# Shaping a nanobody against a PTS EIIB subunit

The target was the EIIB subunit of a PTS transporter from Bacillales, possibly a single domain of the full protein. Such subunits pass a phosphoryl group to incoming sugars.

Target sequence: KKGGTASSEQPKSTVNEYDDKAAYYLKGLGSKENIKDVTNCTTRLRLTVNDESKVQDSSYFTHNQMAHGLVKSGKSVQVVVGMSVSQVREAFEHLVYEEER

Starting nanobody sequence: EVQLVESGGGLVQPGGSLRLSCAASGFTIRGYLMAWFRQAPGKEREFVAESLSPDSINYGASVVGRFTMSRDDSKNTVYLQMNSLRAEDTAVYYCAAAYIGDDEDGPVYWGQGTLVTVSS

Predicted structure:
């Protein structure tokens, strides 16, 4: 397959909902610089953040049914995504760990 | 033994409707996140809908407005009403269950799937 990675801007993607959720969560978690670690379990994105004061309240995450909830204990944060969490984590890790330069 | 058994699949014309059922045994669905996924040939499994309670239901973007998920906890069964079916809805539809709020590393239970074919 040709390396079609040359596209400079996002076309309308068939996985927009996962990208949209990942971007929304990342903003609410204090942007990529605030993310120390990310993993997931069955329904939850599990994160460790550097500065817990940058993490928005549960209402931000449940707005427009973006997530089922948020659990926060110090620097440990869980976003209750639901059954699509694996696809959302993939999109999330792309935003956090991959450089587009 | 935990089982999820889907039924209701079949051949339907575009614009038609089907209703899928998923009967659970070996556990009570009350308190579980119940979900529908689908997988078309050569494609990745796609989220369709999920329900944590009768009042908490989320849909995938490709089906919102056309599909309706419901659950009857007293019958230990979930449903997927599929309306305005299109050729791209052709897939094997899977029922899934996962417990939320406790050990999130527990297994997802899956059914064997039921085939839906949308073709004229």
């Amino acid at each position: 397959k040709k390396g079609g990675t040359a596209s400079s801007e996002q076309p309308k993607s068939t996985v927009n909902e996962y990208d949209d959720k990942a971007a929304y969560y990342l903003k609410g978690l204090g942007s990529k610089e605030n993310i120390k670690d990310v993993t997931n379990c069955t329904t939850r994105l599990r994160l460790t953040v550097n500065d817990e004061s940058k993490v928005q309240d549960s209402s931000y995450f449940t707005h427009n049914q973006m997530a089922h909830g948020l659990v926060k204990s110090g620097k440990s944060v869980q976003v209750v995504v639901g059954m699509s969490v694996s696809q959302v984590r993939e999109a999330f890790e792309h935003l956090v760990y991959e450089e587009e330069r | 033994e935990v089982q999820l058994v889907e039924s209701g699949g079949g051949l339907v014309q575009p614009g038609g409707s089907l209703r899928l059922s998923c009967a659970a045994s070996g556990f009570t669905i009350r308190g579980y996140l119940m979900a529908w996924f689908r997988q078309a040939p050569g494609k990745e499994r796609e989220f369709v809908a999920e329900s944590l309670s009768p009042d908490s239901i989320n849909y995938g973007a490709s089906v919102v407005g056309r599909f309706t998920m419901s659950r009857d906890d007293s019958k230990n069964t979930v449903y997927l009403q599929m309306n305005s079916l299109r050729a791209e809805d052709t897939a094997v539809y899977y029922c899934a269950a996962a417990y939320i709020g406790d050990d999130e590393d527990g297994p997802v239970y899956w059914g064997q799937g039921t085939l839906v074919t949308v073709s004229s």

The site on the target comprised loops at Cys41–Thr43, Gln65–Ala67 and Val81–Ser84, the strand residues Arg44, Arg46, His68, Gln78 and Val80, and the helical Glu17 and Lys21. All structures and binding outcomes here came from computation, and none was measured.

Each trial altered the working design, meaning the best nanobody so far. Substituted residues always belonged to the nanobody, and their contact partners to the target. Numbering runs sequentially along each chain, without an antibody scheme.

## CDR3 and the edges of the site

Trial 1 changed glycine 101 to serine and glutamate 104 to aspartate in CDR3. Both had grazed the target's Arg44, and Glu104 also Arg46. The variant's predicted binding was judged equivalent to the working design's. Ser101 gained a backbone hydrogen bond to Arg44, while Asp104 only brushed Cys41 and Arg46. Neither substitution was kept.

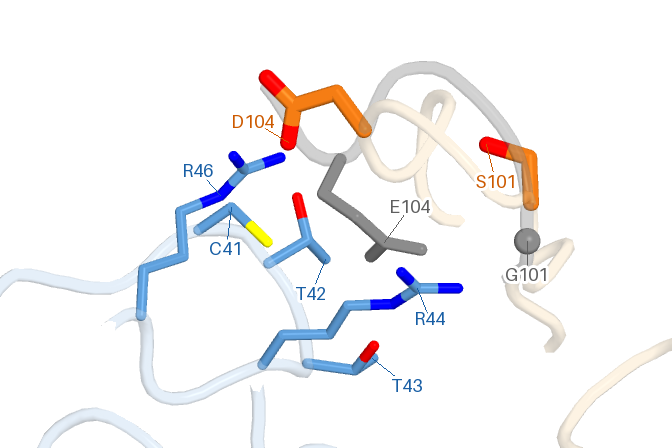
Glycine 101 to serine and glutamate 104 to aspartate near the target's Cys41, Thr42, Thr43, Arg44 and Arg46, with old side chains gray, new ones orange and target residues blue. Each close-up shows one of several predicted models, with close polar atoms joined by dashes; the text counts only contacts that most of the models share.

Trial 2 changed glycine 106, in faint contact with the target's Thr42, to leucine. With leucine in place, predicted binding stayed level. The larger side chain was no better engaged with Thr42, so it probably buried little surface, and it was dropped.

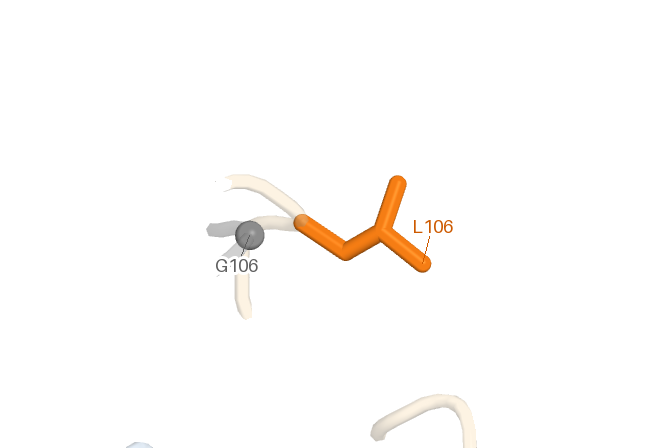
Glycine 106 to leucine, with no target residue near enough to draw.

Trial 3 changed asparagine 58 to tyrosine in CDR2 and aspartate 105 to asparagine in CDR3. Asn58 had skimmed the target's Gln65 and His68, and Asp105 its Cys41 and Thr42. Afterwards, the computed affinity was about the same. Tyr58 lay against Gln65 and His68 and hydrogen-bonded to the Ala67 backbone, while Asn105 stayed marginal. The nanobody also shifted, losing contacts with Glu17, Gly82 and Ser84, which may have offset the gains. The pair was set aside.

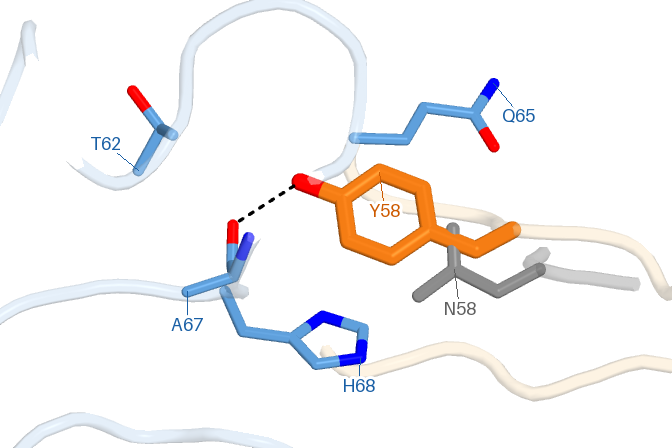
Asparagine 58 to tyrosine beside the target's Thr62, Gln65, Ala67 and His68.

Trial 4 changed aspartate 102 to proline and valine 108 to isoleucine. Asp102 had no stable partner, and Val108 just reached the target's Thr42 and Met83. This variant was predicted to bind better and became the working design. The Pro102 backbone hydrogen-bonded to Arg44, and Ile108 packed against Thr42. Proline may have steadied the loop while the longer isoleucine closed a gap, but their contributions could not be separated.

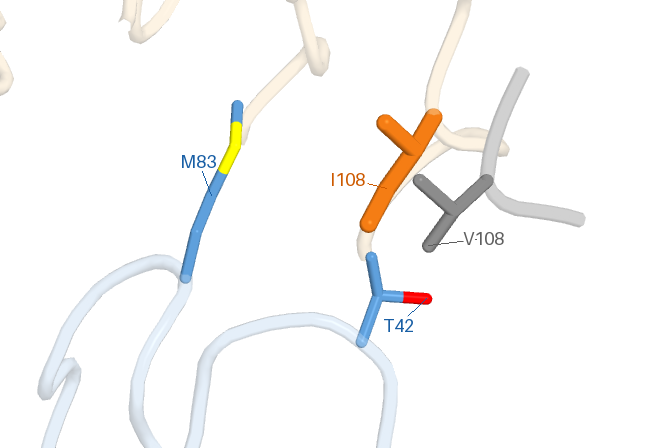
Valine 108 to isoleucine beside the target's Thr42 and Met83.

Trial 5 changed alanine 96 to aspartate and aspartate 105 to valine. Ala96 had rested on the target's Met83. Asp105 by now packed against Thr42 and Thr43, hydrogen-bonded to Thr43 and formed a salt bridge with Arg44. With these substitutions, predicted binding fell sharply, and they were discarded. No reliable binding arrangement emerged. A charge pressed against methionine could have been costly, as could the loss of Asp105's polar contacts.

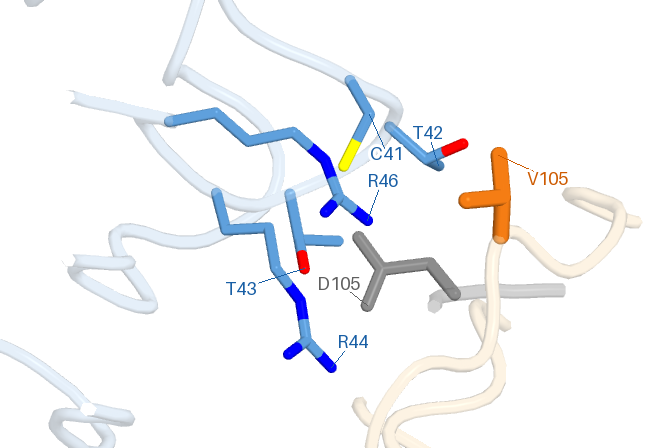
Aspartate 105 to valine, overlaid on the earlier design's pose, near the target's Cys41, Thr42, Thr43, Arg44 and Arg46.

Trial 6 changed aspartate 103 to tryptophan and glutamate 104 to glutamine. The Asp103 backbone had hydrogen-bonded to the target's Arg46, while Glu104 grazed Arg44 and Arg46. The expected affinity afterwards was essentially unchanged. Trp103 retained that bond, added a backbone bond to Gln78 and touched Val71; Gln104 remained peripheral. Neither acidic side chain seemed essential, despite the nearby arginines. Neither substitution was carried forward.

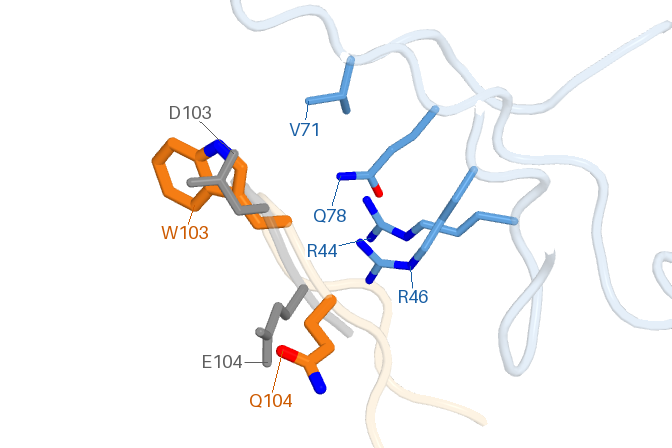
Aspartate 103 to tryptophan and glutamate 104 to glutamine near the target's Arg44, Arg46, Val71 and Gln78.

## CDR1, CDR2 and the surface around His68

Trial 7 changed leucine 33 to valine in CDR1 and glycine 106 to proline. Leu33 had spanned the target's His68, Gly82 and Met83, while Gly106 skimmed Thr42. The variant was judged a weaker binder in the prediction and was dropped. Val33 reached only Met83, Pro106 stayed marginal, and the nanobody's Glu50 lost its hold on His68. Valine may have been too short, though proline could also have distorted CDR3.

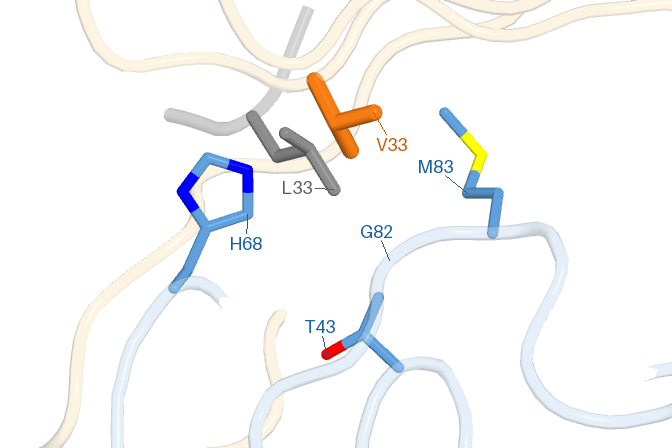
Leucine 33 to valine beside the target's Thr43, His68, Gly82 and Met83.

Trial 8 changed glycine 31, which had no lasting contact with the target, to asparagine. Modelled binding held level with asparagine in place. Asn31 found no partner either, suggesting that this position lay outside the interface. Glycine stayed.

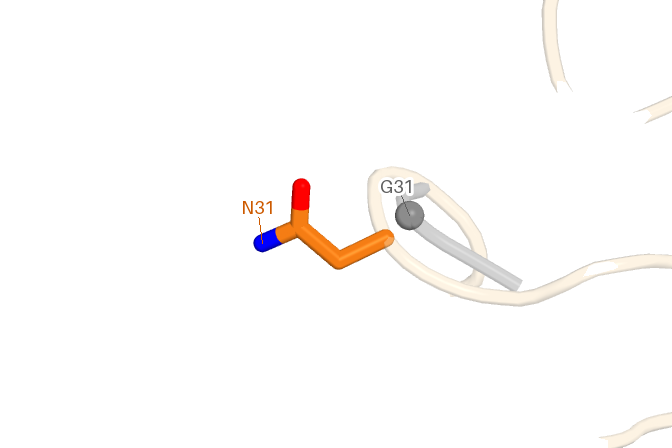
Glycine 31 to asparagine, with no target residue within drawing range.

Trial 9 changed asparagine 58, now hydrogen-bonded to the backbone of the target's Gln65, to histidine. After this substitution the predicted affinity was higher, and His58 joined the working design. It preserved the bond and added packing against Gln65, Ala67 and His68. A flat, polar ring apparently suited this patch by covering surface while still hydrogen-bonding. Tyrosine had made similar contacts without a net gain, but in a shifted pose and with a second substitution.

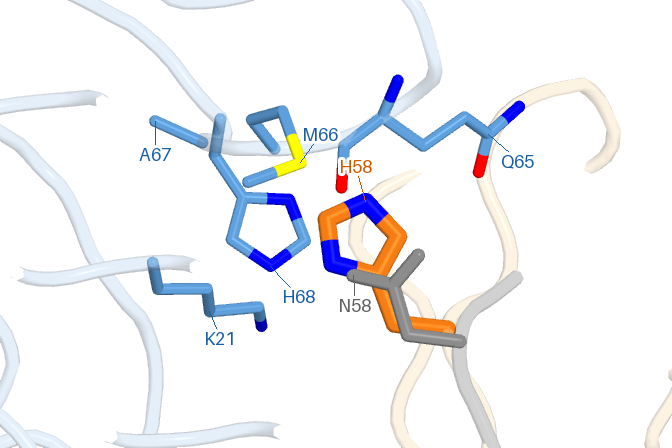
Asparagine 58 to histidine near the target's Lys21, Gln65, Met66, Ala67 and His68.

## Along the threonine loop and Arg44

Trial 10 changed isoleucine 100 to phenylalanine and glycine 106 to lysine. Ile100 had leaned on the target's Thr43, and the Gly106 backbone now hydrogen-bonded to Thr42. Predicted binding was judged worse, and the pair was rejected. Phe100 packed against Arg44 and Val80, but Lys106 lost the Thr42 bond, and backbone bonds from the nanobody's residues 102 and 103 to Arg44 and Arg46 disappeared. Lysine may have unsettled the loop by adding bulk and positive charge near the arginines, though it was not tested alone.

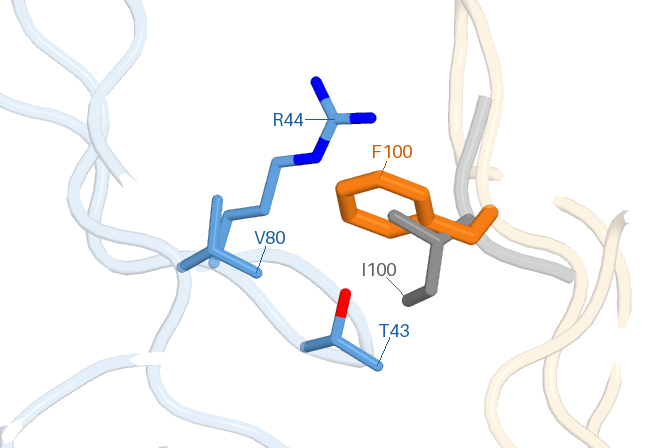
Isoleucine 100 to phenylalanine beside the target's Thr43, Arg44 and Val80.

Trial 11 changed isoleucine 57 to valine and aspartate 105 to glycine. Ile57 had bonded through its backbone to the target's Gln65, while Asp105 engaged Cys41 through Arg44. With both in place, computed binding stayed level, and neither was retained. Val57 kept the backbone bond. Gly105 gave up nearly every contact, while the nanobody's Ile100 gained contacts with Arg44 and Val80, perhaps compensating. The salt bridge thus looked dispensable, casting more suspicion on Asp96 in trial 5.

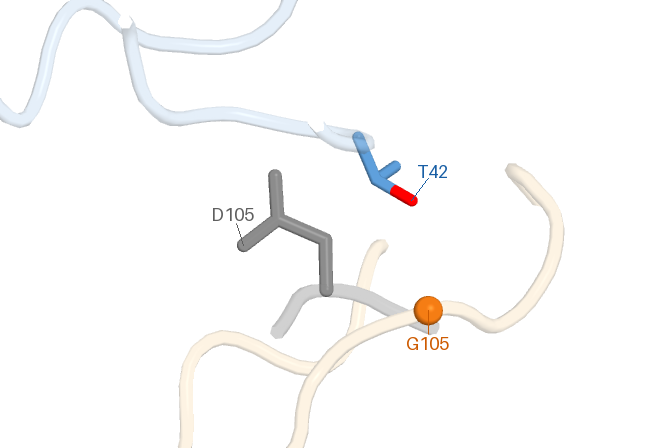
Aspartate 105 to glycine near the target's Thr42, with the old binder overlaid on the new pose.

Trial 12 changed leucine 52 to asparagine and alanine 98 to leucine. Leu52 had packed against the target's His68, and Ala98 had lightly touched Thr42, Thr43 and Met83. The predicted affinity afterwards was much lower, so both were discarded. Asn52 traded packing for a hydrogen bond to His68. Leu98 pressed on Thr42, Thr43 and Met83, but the nanobody's Gly106 lost its Thr42 bond and His58 left Ala67. Crowding at 98 or lost hydrophobic cover at 52 could have been responsible.

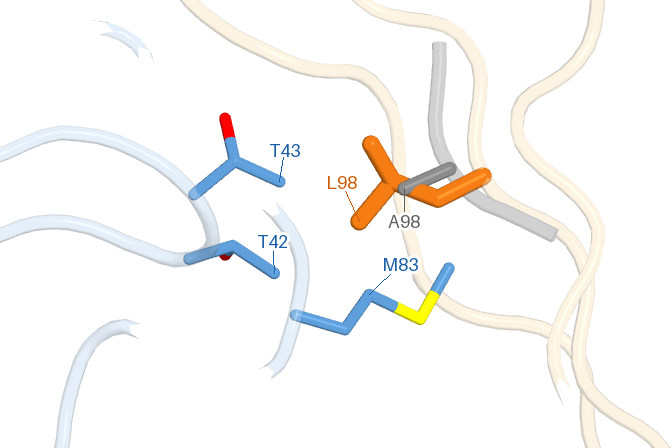
Alanine 98 to leucine among the target's Thr42, Thr43 and Met83.

Trial 13 changed glycine 101, whose backbone hydrogen-bonded to the target's Arg44, to alanine. The variant's modelled binding was judged worse, and glycine remained. Ala101 kept the bond, so the contacts did not explain the decline. Serine had been tolerated in trial 1, so any preference for glycine may have arisen only after proline was installed next door.

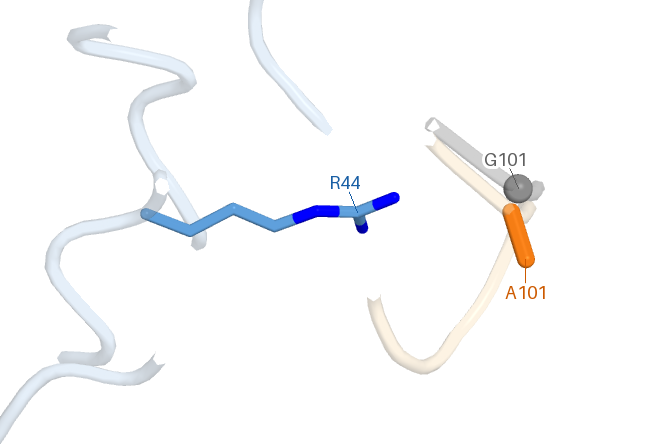
Glycine 101 to alanine beside the target's Arg44.

## Between His68, Met83 and Thr42

Trial 14 changed glutamate 50 to serine in CDR2. Glu50 had packed against the target's His68 and Gly82 and hydrogen-bonded to His68 and the Met83 backbone. With serine in place, predicted binding fell steeply, and glutamate was kept. Ser50 retained only the His68 bond. It was probably too short to bridge from the target's strand to the Met83 loop as glutamate had.

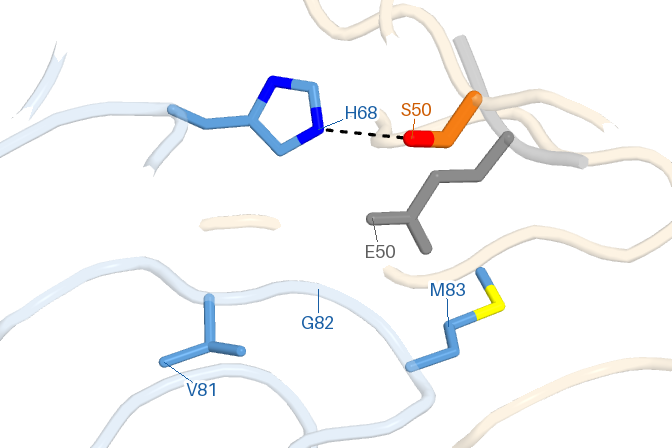
Glutamate 50 to serine near the target's His68, Val81, Gly82 and Met83.

Trial 15 changed glycine 106, with its backbone bond to the target's Thr42, to tyrosine. The expected affinity was then lower, and tyrosine was dropped. That bond survived, but the neighbouring Asp105 lost its contacts with Thr43. Leucine had been harmless in the starting design, so bulk here may have become disruptive only once CDR3 had settled against the threonines.

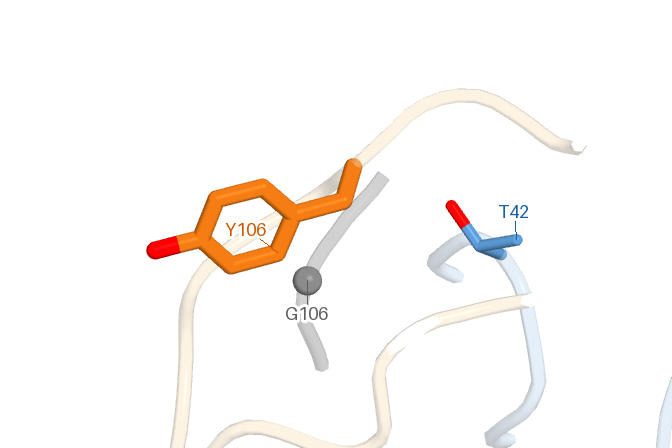
Glycine 106 to tyrosine beside the target's Thr42.

Trial 16 changed leucine 33 to histidine and leucine 52 to proline. Leu33 had contacted the target's Thr43, Gly82 and Met83, and Leu52 its His68. The variant was predicted to bind far worse and was rejected. His33 touched only Met83. Pro52 still met His68, but the nanobody's Ile57 lost its Gln65 bond and His58 its Ala67 contact. Proline may have bent CDR2, or the polar histidine may have fitted poorly beside methionine.

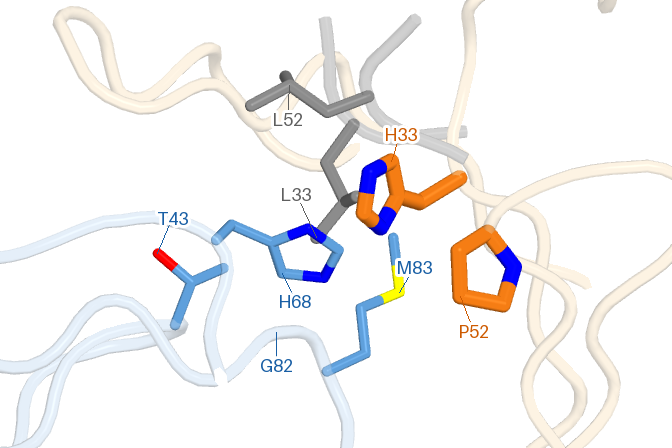
Leucine 33 to histidine and leucine 52 to proline near the target's Thr43, His68, Gly82 and Met83.

Trial 17 changed leucine 52 to phenylalanine and isoleucine 100 to leucine. The old residues had rested on the target's His68 and Thr43, respectively. With the pair in place, computed binding fell, and neither was kept. Leu100 held Thr43 and added Val80, but Phe52 scarcely reached His68, and the nanobody's Ile57 again lost its Gln65 bond. The losses pointed toward a poor fit at 52, without proving it.

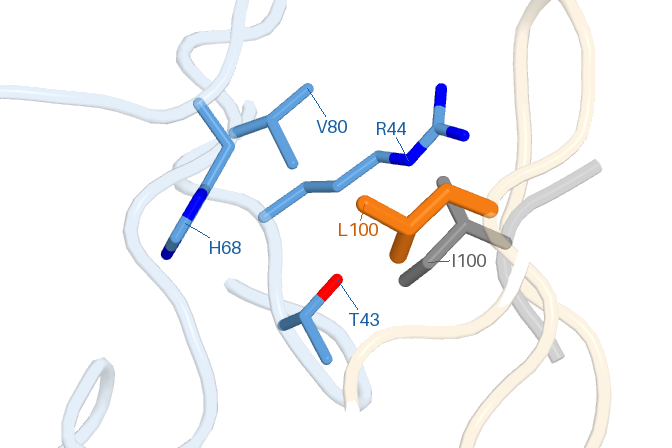
Isoleucine 100 to leucine near the target's Thr43, Arg44, His68 and Val80.

## The CDR loops over the target's strands

Trial 18 changed serine 56 to threonine and glycine 101 to proline. Ser56 had grazed the target's His68, and Gly101 had its backbone bond to Arg44. After these substitutions the predicted affinity was lower, and both were dropped. Thr56 merely brushed Gln65, Pro101 lost steady contact, and the nanobody's Asp103 and Asp105 shed backbone-related bonds to Arg46 and Thr43. Proline restricts the backbone and lacks an amide hydrogen, making it the likelier cause.

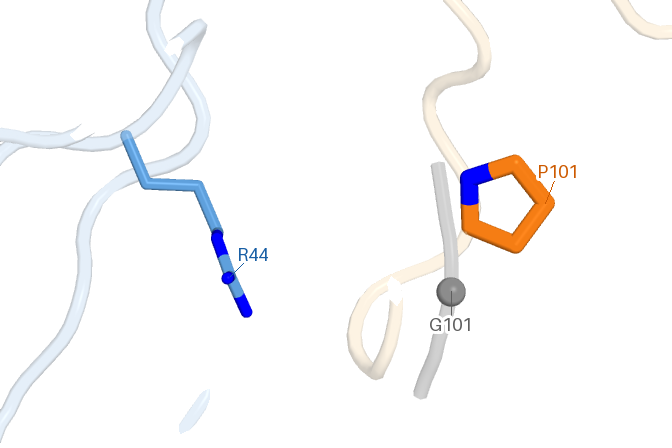
Glycine 101 to proline beside the target's Arg44.

Trial 19 changed alanine 98 to valine and isoleucine 100 to phenylalanine. Ala98 had only skimmed the target's Thr42, Thr43 and Met83, and Ile100 had packed against Thr43. The variant's predicted binding was judged better, and it became the working design. Val98 nestled against the residues alanine had skimmed, while Phe100 covered Arg44 and Val80. The nanobody's Ser56 and His58 gained hydrogen bonds to His68, although Ala35 and Ala96 left Met83. Valine perhaps filled a space too tight for leucine. Phe100 made the same contacts as in trial 10, further implicating Lys106 there, but neither substitution here was tested alone.

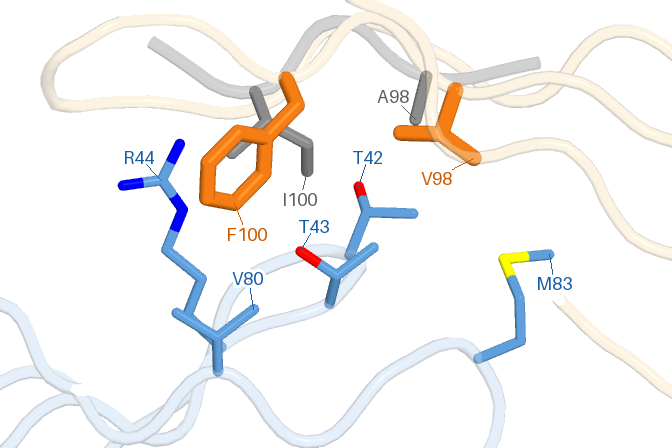
Alanine 98 to valine and isoleucine 100 to phenylalanine near the target's Thr42, Thr43, Arg44, Val80 and Met83.

## What the target wants from a binder

The best design overall carried His58, Val98, Phe100, Pro102 and Ile108. It was predicted to bind far better than the starting nanobody, with moderate confidence in the modelled interface.

Final nanobody sequence: EVQLVESGGGLVQPGGSLRLSCAASGFTIRGYLMAWFRQAPGKEREFVAESLSPDSIHYGASVVGRFTMSRDDSKNTVYLQMNSLRAEDTAVYYCAAVYFGPDEDGPIYWGQGTLVTVSS

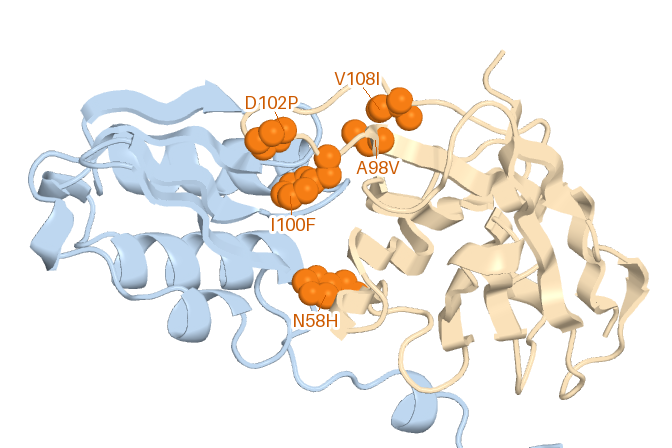
The final complex, with the target pale blue, the nanobody pale orange and side chains that differ from the start as orange spheres.

The predictions favored hydrophobic cover over the target's Met83 and adjacent threonines, supplied by the nanobody's Leu33, Phe37, Val98 and Ile108. Around the target's His68, they favored a long glutamate at 50 reaching the Met83 backbone, leucine at 52 and a polar ring, histidine, at 58. The evidence was cleanest at 50 and 58, where single substitutions were tested.

Along the target's Arg44 and Arg46, the predictions favored a CDR3 shaped for backbone hydrogen bonds, with glycines at 101 and 106, proline at 102, and phenylalanine at 100 lying over Arg44 and Val80. Acidic side chains at 103 to 105 appeared replaceable. The predictions argued against shortening Glu50 or adding side chains at 101 and 106 in the settled loop. Less certainly, since those substitutions came in pairs, they also disfavored replacing either leucine, putting a charge at 96 or overfilling position 98.